# A minibinder against an SCP2 domain-containing protein

The target was an SCP2 domain-containing protein from Actinomycetota.

Target sequence: MIEDILKQFKSNLTDKNIDLSSIYFEITDIDKTFNLDSCVQINSSIEDGKFLKFKISTENLLLIVKGKKHPEDLLFNEKVKISGDISILAP

Starting binder: SMSARELQREIIRTLAEILDVLERRERRRERGEATEAAEAADDRELRRLRRRLRRLRRELKRVLPPGEENSPPSLRALAAKGAANN

Co-folded model of the target and the binder:
């Protein structure tokens, strides 16, 4: 389920220059973290170095993917937490 | 007026400022140091930054070619491409 949602998120991205292997999603309702490039759960901590992590519920991630909510609205309502290096979005 | 590259850079800088405010706010809450005054100050700063972000995105849209929006480096860049372009 999360893998399919992330596959859709990945296919919706318009900027092909972003290093997806450095982007992670921590899904709060199941307490699992996924890599965006592979769409697969990781079993260990995110390595030190350049990464960007989104902490978000399955429900809210699905709303983003379906275009029903903008990530900015979720950020300011504290429904998503973003940590790491935001410059990854501007390669 | 700013170029598209300059606007993209300013959007990322604005996002970084927003994340800094949110991180400091969370640290205060985790340490039991949150107050109504501190949270109200955070809310005011976040509102100012959000207004700035919306202005920068509007200006970037004017500079980019019409048609499908190239998602600039921002949270909106991660939004669904298949969403209706209204």
């Amino acid at each position: 389920m999360i893998e399919d949602i992330l596959k859709q998120f990945k296919s919706n991205l318009t900027d092909k220059n972003i290093d997806l292997s450095s982007i992670y999603f921590e899904i709060t309702d199941i307490d699992k973290t996924f890599n965006l490039d592979s769409c697969v759960q990781i079993n260990s901590s995110i390595e030190d170095g350049k990464f960007l992590k989104f902490k978000i519920s399955t429900e809210n991630l699905l709303l983003i993917v379906k275009g029903k909510k903008h990530p900015e609205d979720l950020l300011f309502n504290e429904k998503v937490k973003i940590s790491g290096d935001i410059s990854i979005l501007a390669p | 007026s700013m170029s598209a590259r300059e606007l993209q850079r300013e959007i990322i800088r604005t996002l970084a400022e927003i994340l800094d405010v949110l991180e400091r706010r969370e640290r205060r809450r985790e340490r039991g140091e949150a107050t109504e005054a501190a949270e109200a100050a955070d809310d005011r700063e976040l509102r100012r930054l959000r207004r700035r972000l919306r202005r920068l995105r509007r200006e970037l849209k004017r500079v980019l070619p019409p048609g499908e929006e190239n998602s600039p480096p921002s949270l909106r860049a991660l939004a669904a491409k298949g969403a209706a372009n209204n």

Every structure and outcome described here came from computation, with nothing measured experimentally.

## Helix 2 against the target's Glu72 and Phe76

The first variant, p.Leu46Lys, replaced a leucine in the binder's helix 2 that rested on the target's Phe76. Predicted binding was severely impaired, and the starting design remained the current lead. Lys46 formed a salt bridge with the target's Glu78 but left Phe76, and an exposed ion pair probably could not repay the lost hydrophobic contact.

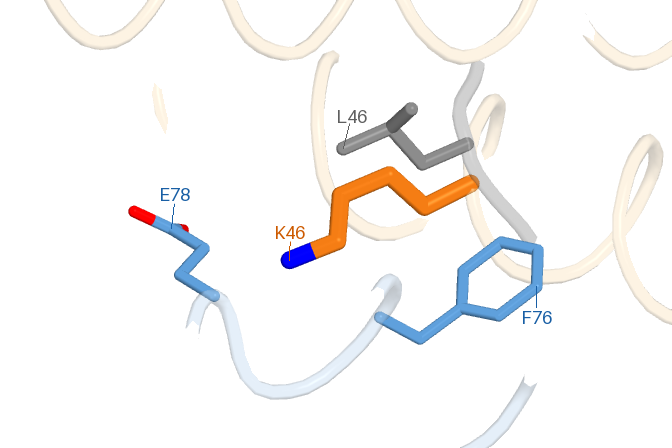
The p.Leu46Lys site with target Phe76 and Glu78, showing the old side chain in gray, the new in orange and target residues in blue. The close-ups each come from a single predicted structure, whose polar contacts are dashed; only those that persist from model to model count as bonds in the text.

Further along that helix, p.Leu53Ile and p.Arg57Gly together changed a leucine lying against the target's Glu72 and an arginine salt-bridged to it. The computed verdict was strongly detrimental, and no reliable docked arrangement emerged. Glycine cannot make the salt bridge, and both substitutions tend to weaken helices, but their effects could not be separated.

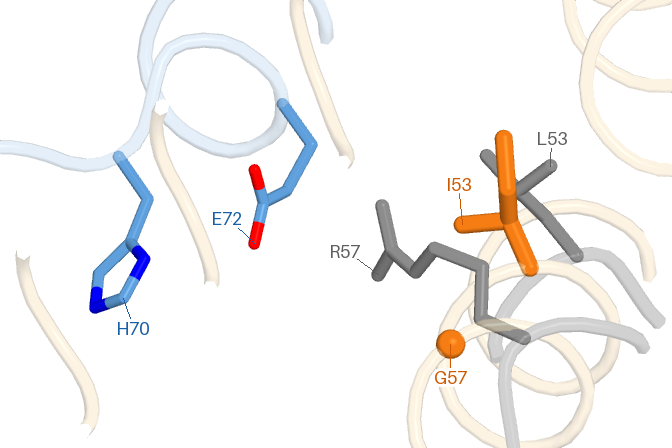
The p.Leu53Ile and p.Arg57Gly sites with target His70 and Glu72.

## The binder's loop and helix 1

In the binder's loop, p.Glu68Leu replaced a residue with no consistent target contact. The mutation lowered predicted affinity. Leu68 found no partner either, while the binder shifted and its Glu26 stopped packing against the target's Lys81. The local contacts did not explain this.

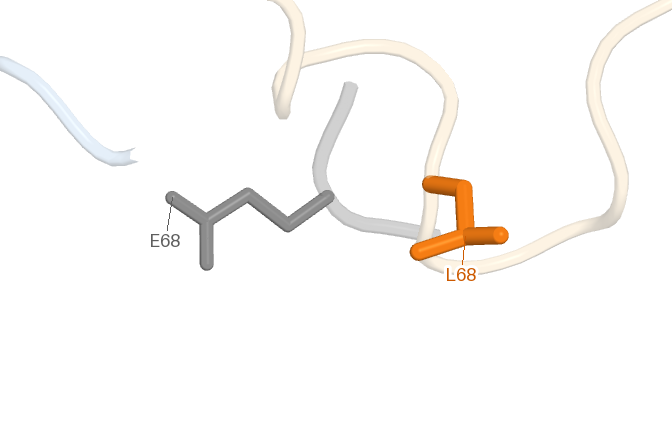
The p.Glu68Leu site, with the old binder laid onto the new pose and no target residue close enough to draw.

Next came p.Ala80Tyr with p.Lys81Gln, also in the loop. Ala80 had no lasting contact, while the binder's Lys81 lay against the target's Asn12 and Thr14. Modelled binding was essentially unchanged, and the pair was not kept. Neither new residue engaged the target, but the binder moved and picked up contacts with target Thr14, Asp15 and His70, which may have offset the losses.

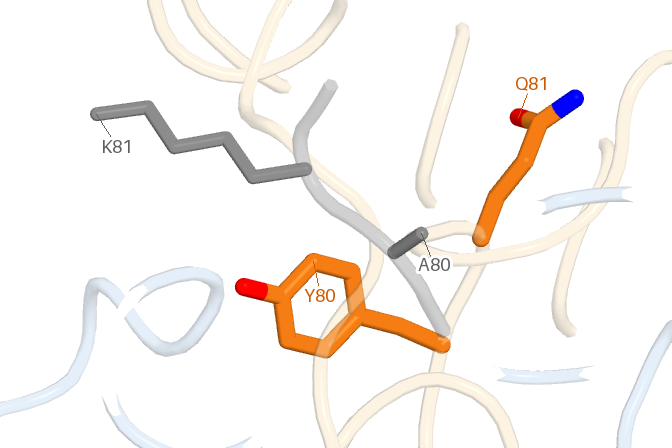
The p.Ala80Tyr and p.Lys81Gln sites, with the old binder laid onto the new pose and no target residue close enough to draw.

In helix 1, p.Ala16Trp enlarged a residue that just grazed the target's Ile86. The prediction was strongly unfavorable, and the binder could no longer be placed with confidence. Most likely the indole did not fit where the helix passed close to the target.

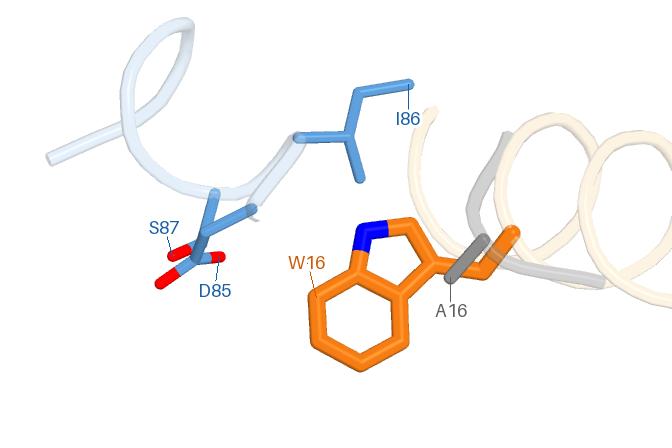
The p.Ala16Trp site with target Asp85, Ile86 and Ser87.

Back in the loop, p.Asn70Tyr replaced an asparagine that brushed the target's Thr14. Predicted affinity fell. Tyr70 made no stable contact, and the packing of binder Glu26 on target Lys81 again disappeared. Asparagine suits turns, so the loop's shape may have suffered, though the contacts left the cause unclear.

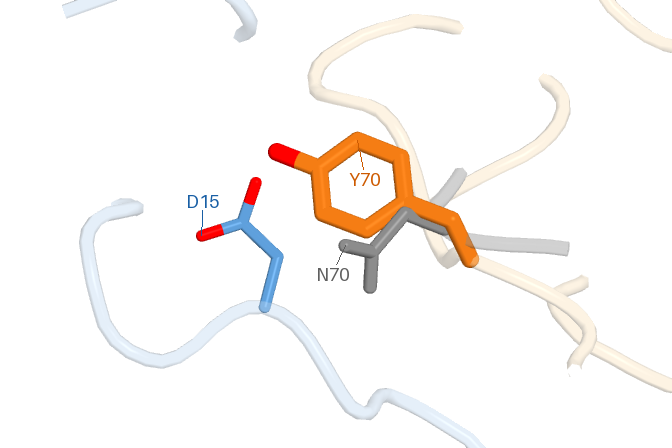
The p.Asn70Tyr site with target Asp15.

## Around the target's Phe76 and Ile86

The p.Leu46Asp variant returned to the leucine on the target's Phe76. Computed binding was badly impaired, with no dependable model of the complex. Since both charge signs had fared poorly here, the likely common cause was removing a hydrophobic partner from the ring.

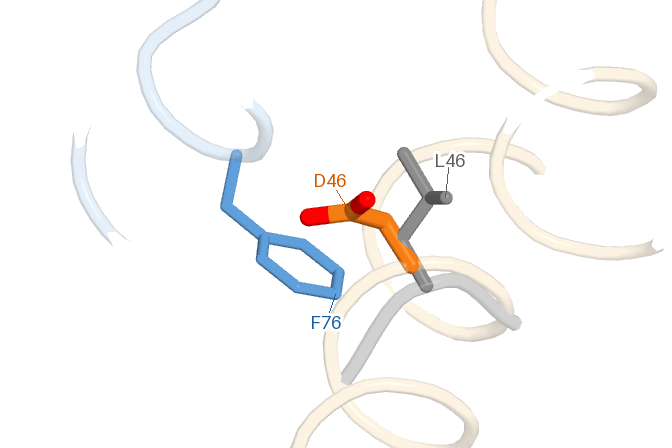
The p.Leu46Asp variant laid onto the earlier design's pose, with target Phe76.

The p.Ala16Phe and p.Ala79Ile mutations enlarged alanines in helix 1 and the loop that lightly touched the target's Ile86 and Pro71, respectively. The modelled effect was highly detrimental, again without a trustworthy pose. Crowding at position 16 would agree with the tryptophan result, but Ile79 could also have contributed.

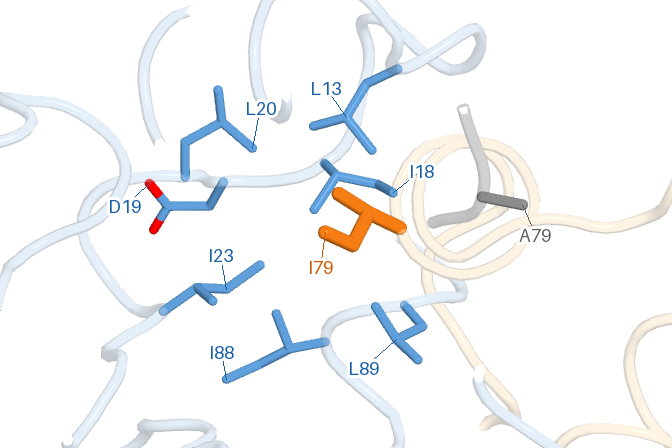
The p.Ala79Ile site, with the variant laid onto the earlier design's pose, near target Leu13, Ile18, Leu20, Ile88 and Leu89.

In helix 1, p.Ile18Thr changed another residue that leaned on the target's Phe76. This raised predicted affinity, and the variant became the current lead. Thr18 still touched the ring, while the binder shifted and its Leu53 came away from the target's Glu72. Threonine keeps isoleucine's branched shape with less bulk, which perhaps let the helix settle more comfortably.

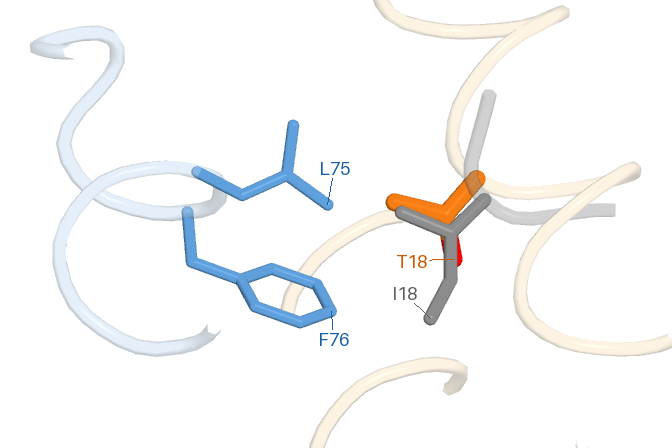
The p.Ile18Thr site with target Leu75 and Phe76.

## The loop near the target's Leu89, and the adjoining helix

On that background, p.Pro73Gly replaced a loop proline that only skimmed the target's Asp15. Predicted binding improved, making this the current lead, with Thr18 retained. Gly73 made a backbone-to-backbone hydrogen bond with the target's Leu89, and binder Ile12 gained contact with target Ser87. Glycine offers flexibility and an amide hydrogen that proline lacks, and either could have helped the loop approach.

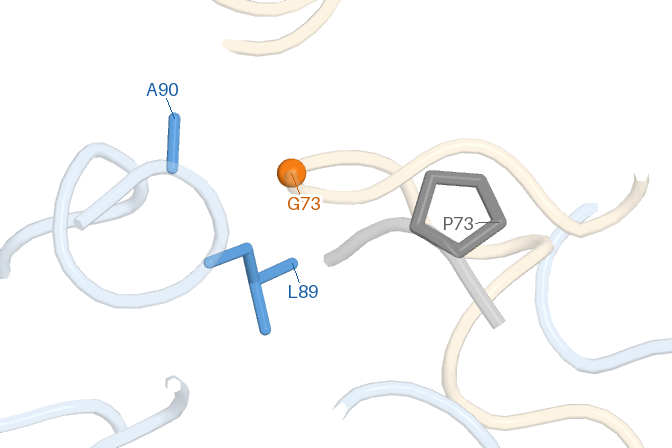
The p.Pro73Gly site with target Leu89 and Ala90, the old binder laid onto the new pose.

The next variant combined p.Leu22Phe and p.Ser74Gly. In helix 1, Leu22 sat against the target's Leu75 and Glu78, while in the loop Ser74 had marginal contact with target Leu89. The computed effect was negligible, so the pair was dropped. Phe22 additionally reached the target's Phe76, and Gly74 held no contact. Helix 1 gained packing on target Leu89 and Pro91, but the Gly73 hydrogen bond and binder Arg25's salt bridge to target Glu78 were lost, suggesting an even trade.

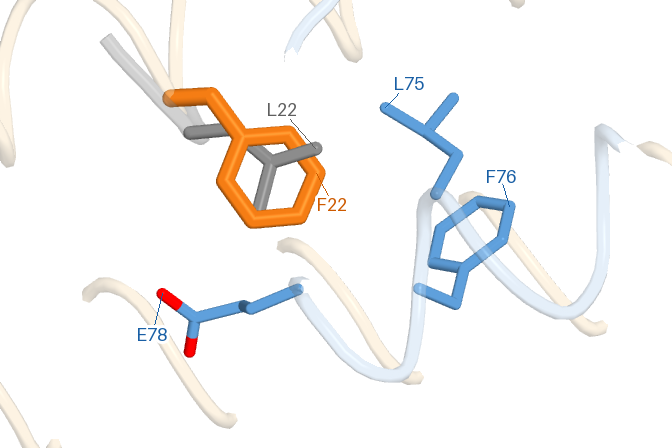
The p.Leu22Phe site with target Leu75, Phe76 and Glu78.

With p.Ala77Ser, a hydroxyl was added to a loop residue that glanced off the target's Leu13, Thr14, Asp15 and Ile18. Predicted affinity stayed about level, and the current lead stood. Ser77 had no persistent partner, so those faint contacts probably mattered little.

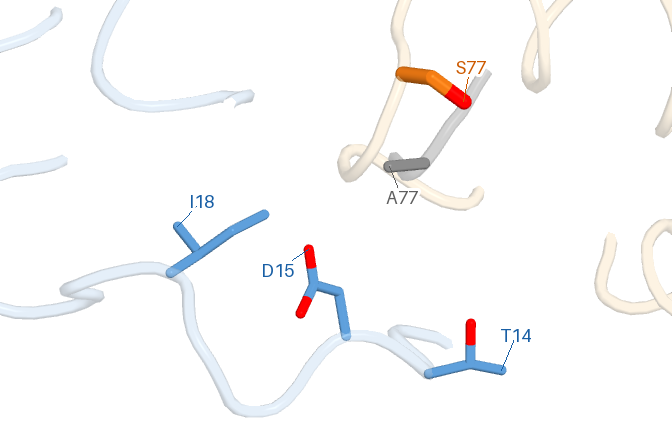
The p.Ala77Ser site with target Thr14, Asp15 and Ile18.

Its neighbor, changed by p.Leu78Met, nestled among the target's Phe9, Leu13, Phe54 and Leu89. Modelled binding was much the same, and leucine was retained. Met78 kept all those partners, and binder Ala79 gained contact with target His70. This hydrophobic pocket apparently accepted either similarly sized side chain.

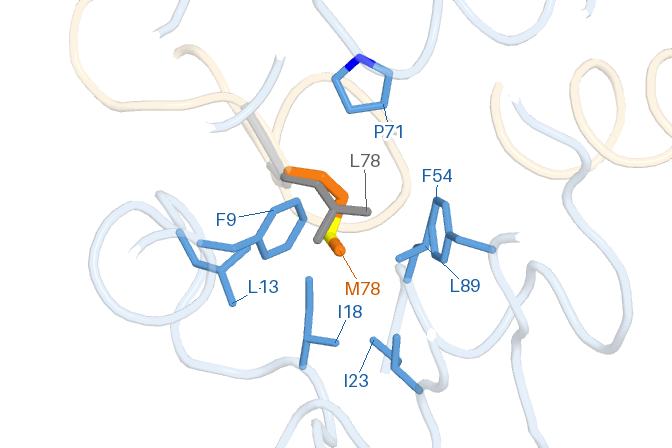
The p.Leu78Met site with target Phe9, Leu13, Phe54, Pro71 and Leu89.

## The helices over the target's Asp73, Leu75 and Phe76

In helix 2, p.Arg50Asn shortened an arginine that paired with the target's Asp73 and lay along its Phe76. The predicted result was detrimental. Asn50 still touched the ring, but the salt bridge was gone, probably the main cost for a short, neutral side chain.

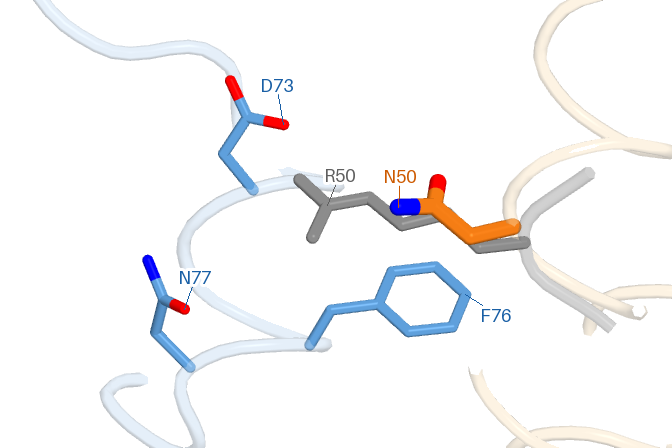
The p.Arg50Asn site with target Asp73, Phe76 and Asn77.

In helix 1, p.Leu19Tyr replaced a leucine seated among the target's Leu75, Ile82 and Ile86. Predicted affinity dropped sharply. Tyr19 touched target Ile82 and Ser83 but lost the other partners, and the binder's own Leu75 came off target Ile82. The long, polar-tipped ring was presumably a poor fit for this aliphatic patch.

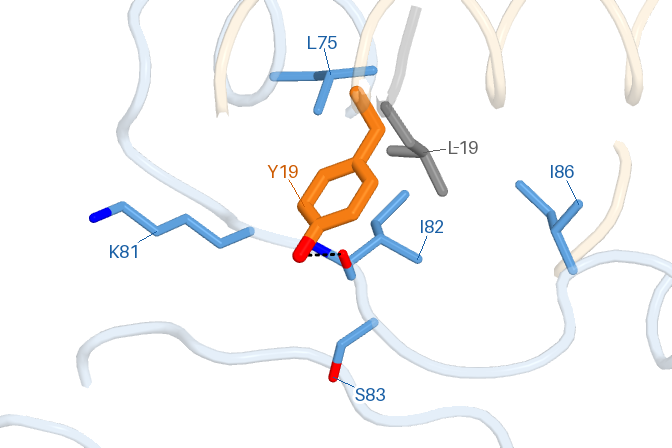
The p.Leu19Tyr site with target Leu75, Lys81, Ile82, Ser83 and Ile86.

The p.Arg50Ala variant revisited the arginine spanning the target's Asp73 and Phe76. Computed binding was impaired. Ala50 kept contact with Phe76 but had no salt bridge, and the binder shifted, losing the Gly73 hydrogen bond. Since even helix-friendly alanine did not substitute, arginine's charge and reach were probably what counted.

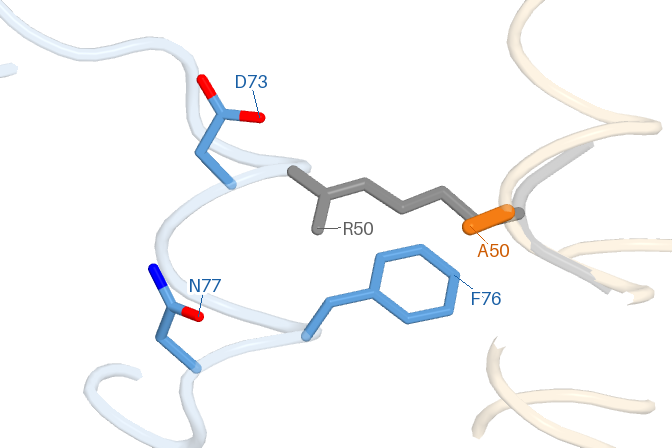
The p.Arg50Ala site with target Asp73, Phe76 and Asn77.

## The loop beside the target's His70

In the loop, p.Ser74Gly was paired with p.Arg76Ala. Ser74 grazed the target's Leu89, and Arg76 lay against its His70. The predicted effect was beneficial, and this variant became the current lead. Gly74 and Ala76 touched those partners only lightly, but binder Leu75 gained the target's Pro71 and Leu75, and binder Ala79 reached His70. The Gly73 hydrogen bond and binder Leu78's contact with target Leu13 were lost. Smaller residues may have let the loop reseat, though neither mutation was tested alone.

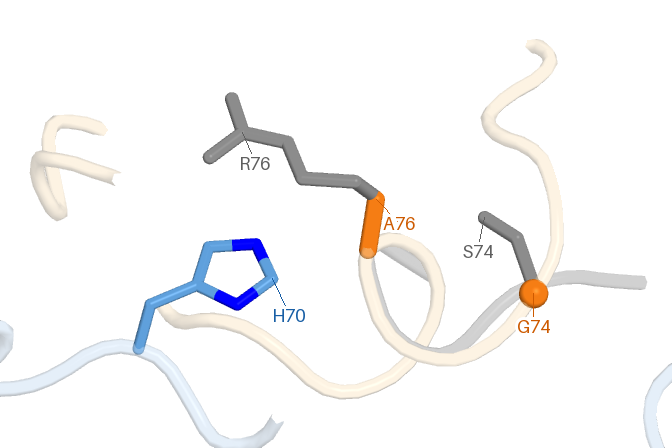
The p.Arg76Ala and p.Ser74Gly sites with target His70.

## What this target wants

The best design carried p.Ile18Thr, p.Pro73Gly, p.Ser74Gly and p.Arg76Ala. Its interface was confidently modelled, and its predicted binding was far better than that of the starting design.

Final binder: SMSARELQREIIRTLAETLDVLERRERRRERGEATEAAEAADDRELRRLRRRLRRLRRELKRVLPPGEENSPGGLAALAAKGAANN

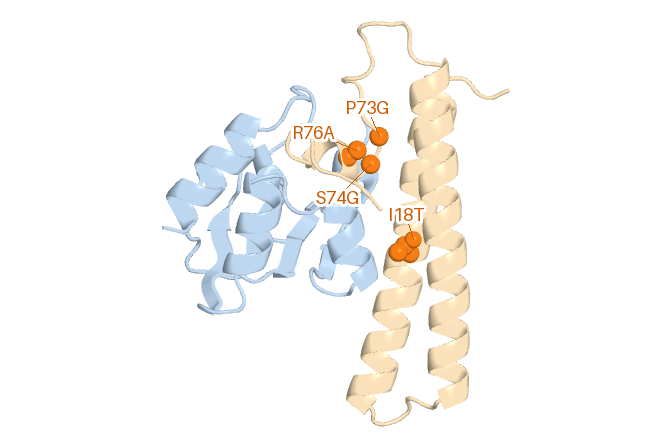
The final complex, with the target pale blue, the binder pale orange and side chains that differ from the start as orange spheres.

The predictions favored hydrophobic anchors of moderate size: binder Leu19 on the target's Leu75, Ile82 and Ile86, binder Leu46 on target Phe76, and leucine or methionine at binder position 78 among target Phe9, Phe54 and Leu89. The binder's Ile12 and Leu75 also packed extensively, although neither was varied.

Around these anchors, the models favored Arg50 opposite the target's Asp73. They also retained binder Arg57 at target Glu72, Arg25 and Arg29 at target Glu78, and Glu26 at target Lys81, none of them tested singly. Smaller residues were preferred at some binder positions: threonine at 18, glycine at 73, and glycine at 74 together with alanine at 76.

The predictions argued against a charge at binder position 46, a bulky aromatic at 16, tyrosine at 19 and a short, neutral residue at 50. They also disfavored the combined changes at 53 and 57, and leucine at 68 or tyrosine at 70, where added hydrophobic surface found no partner on the target.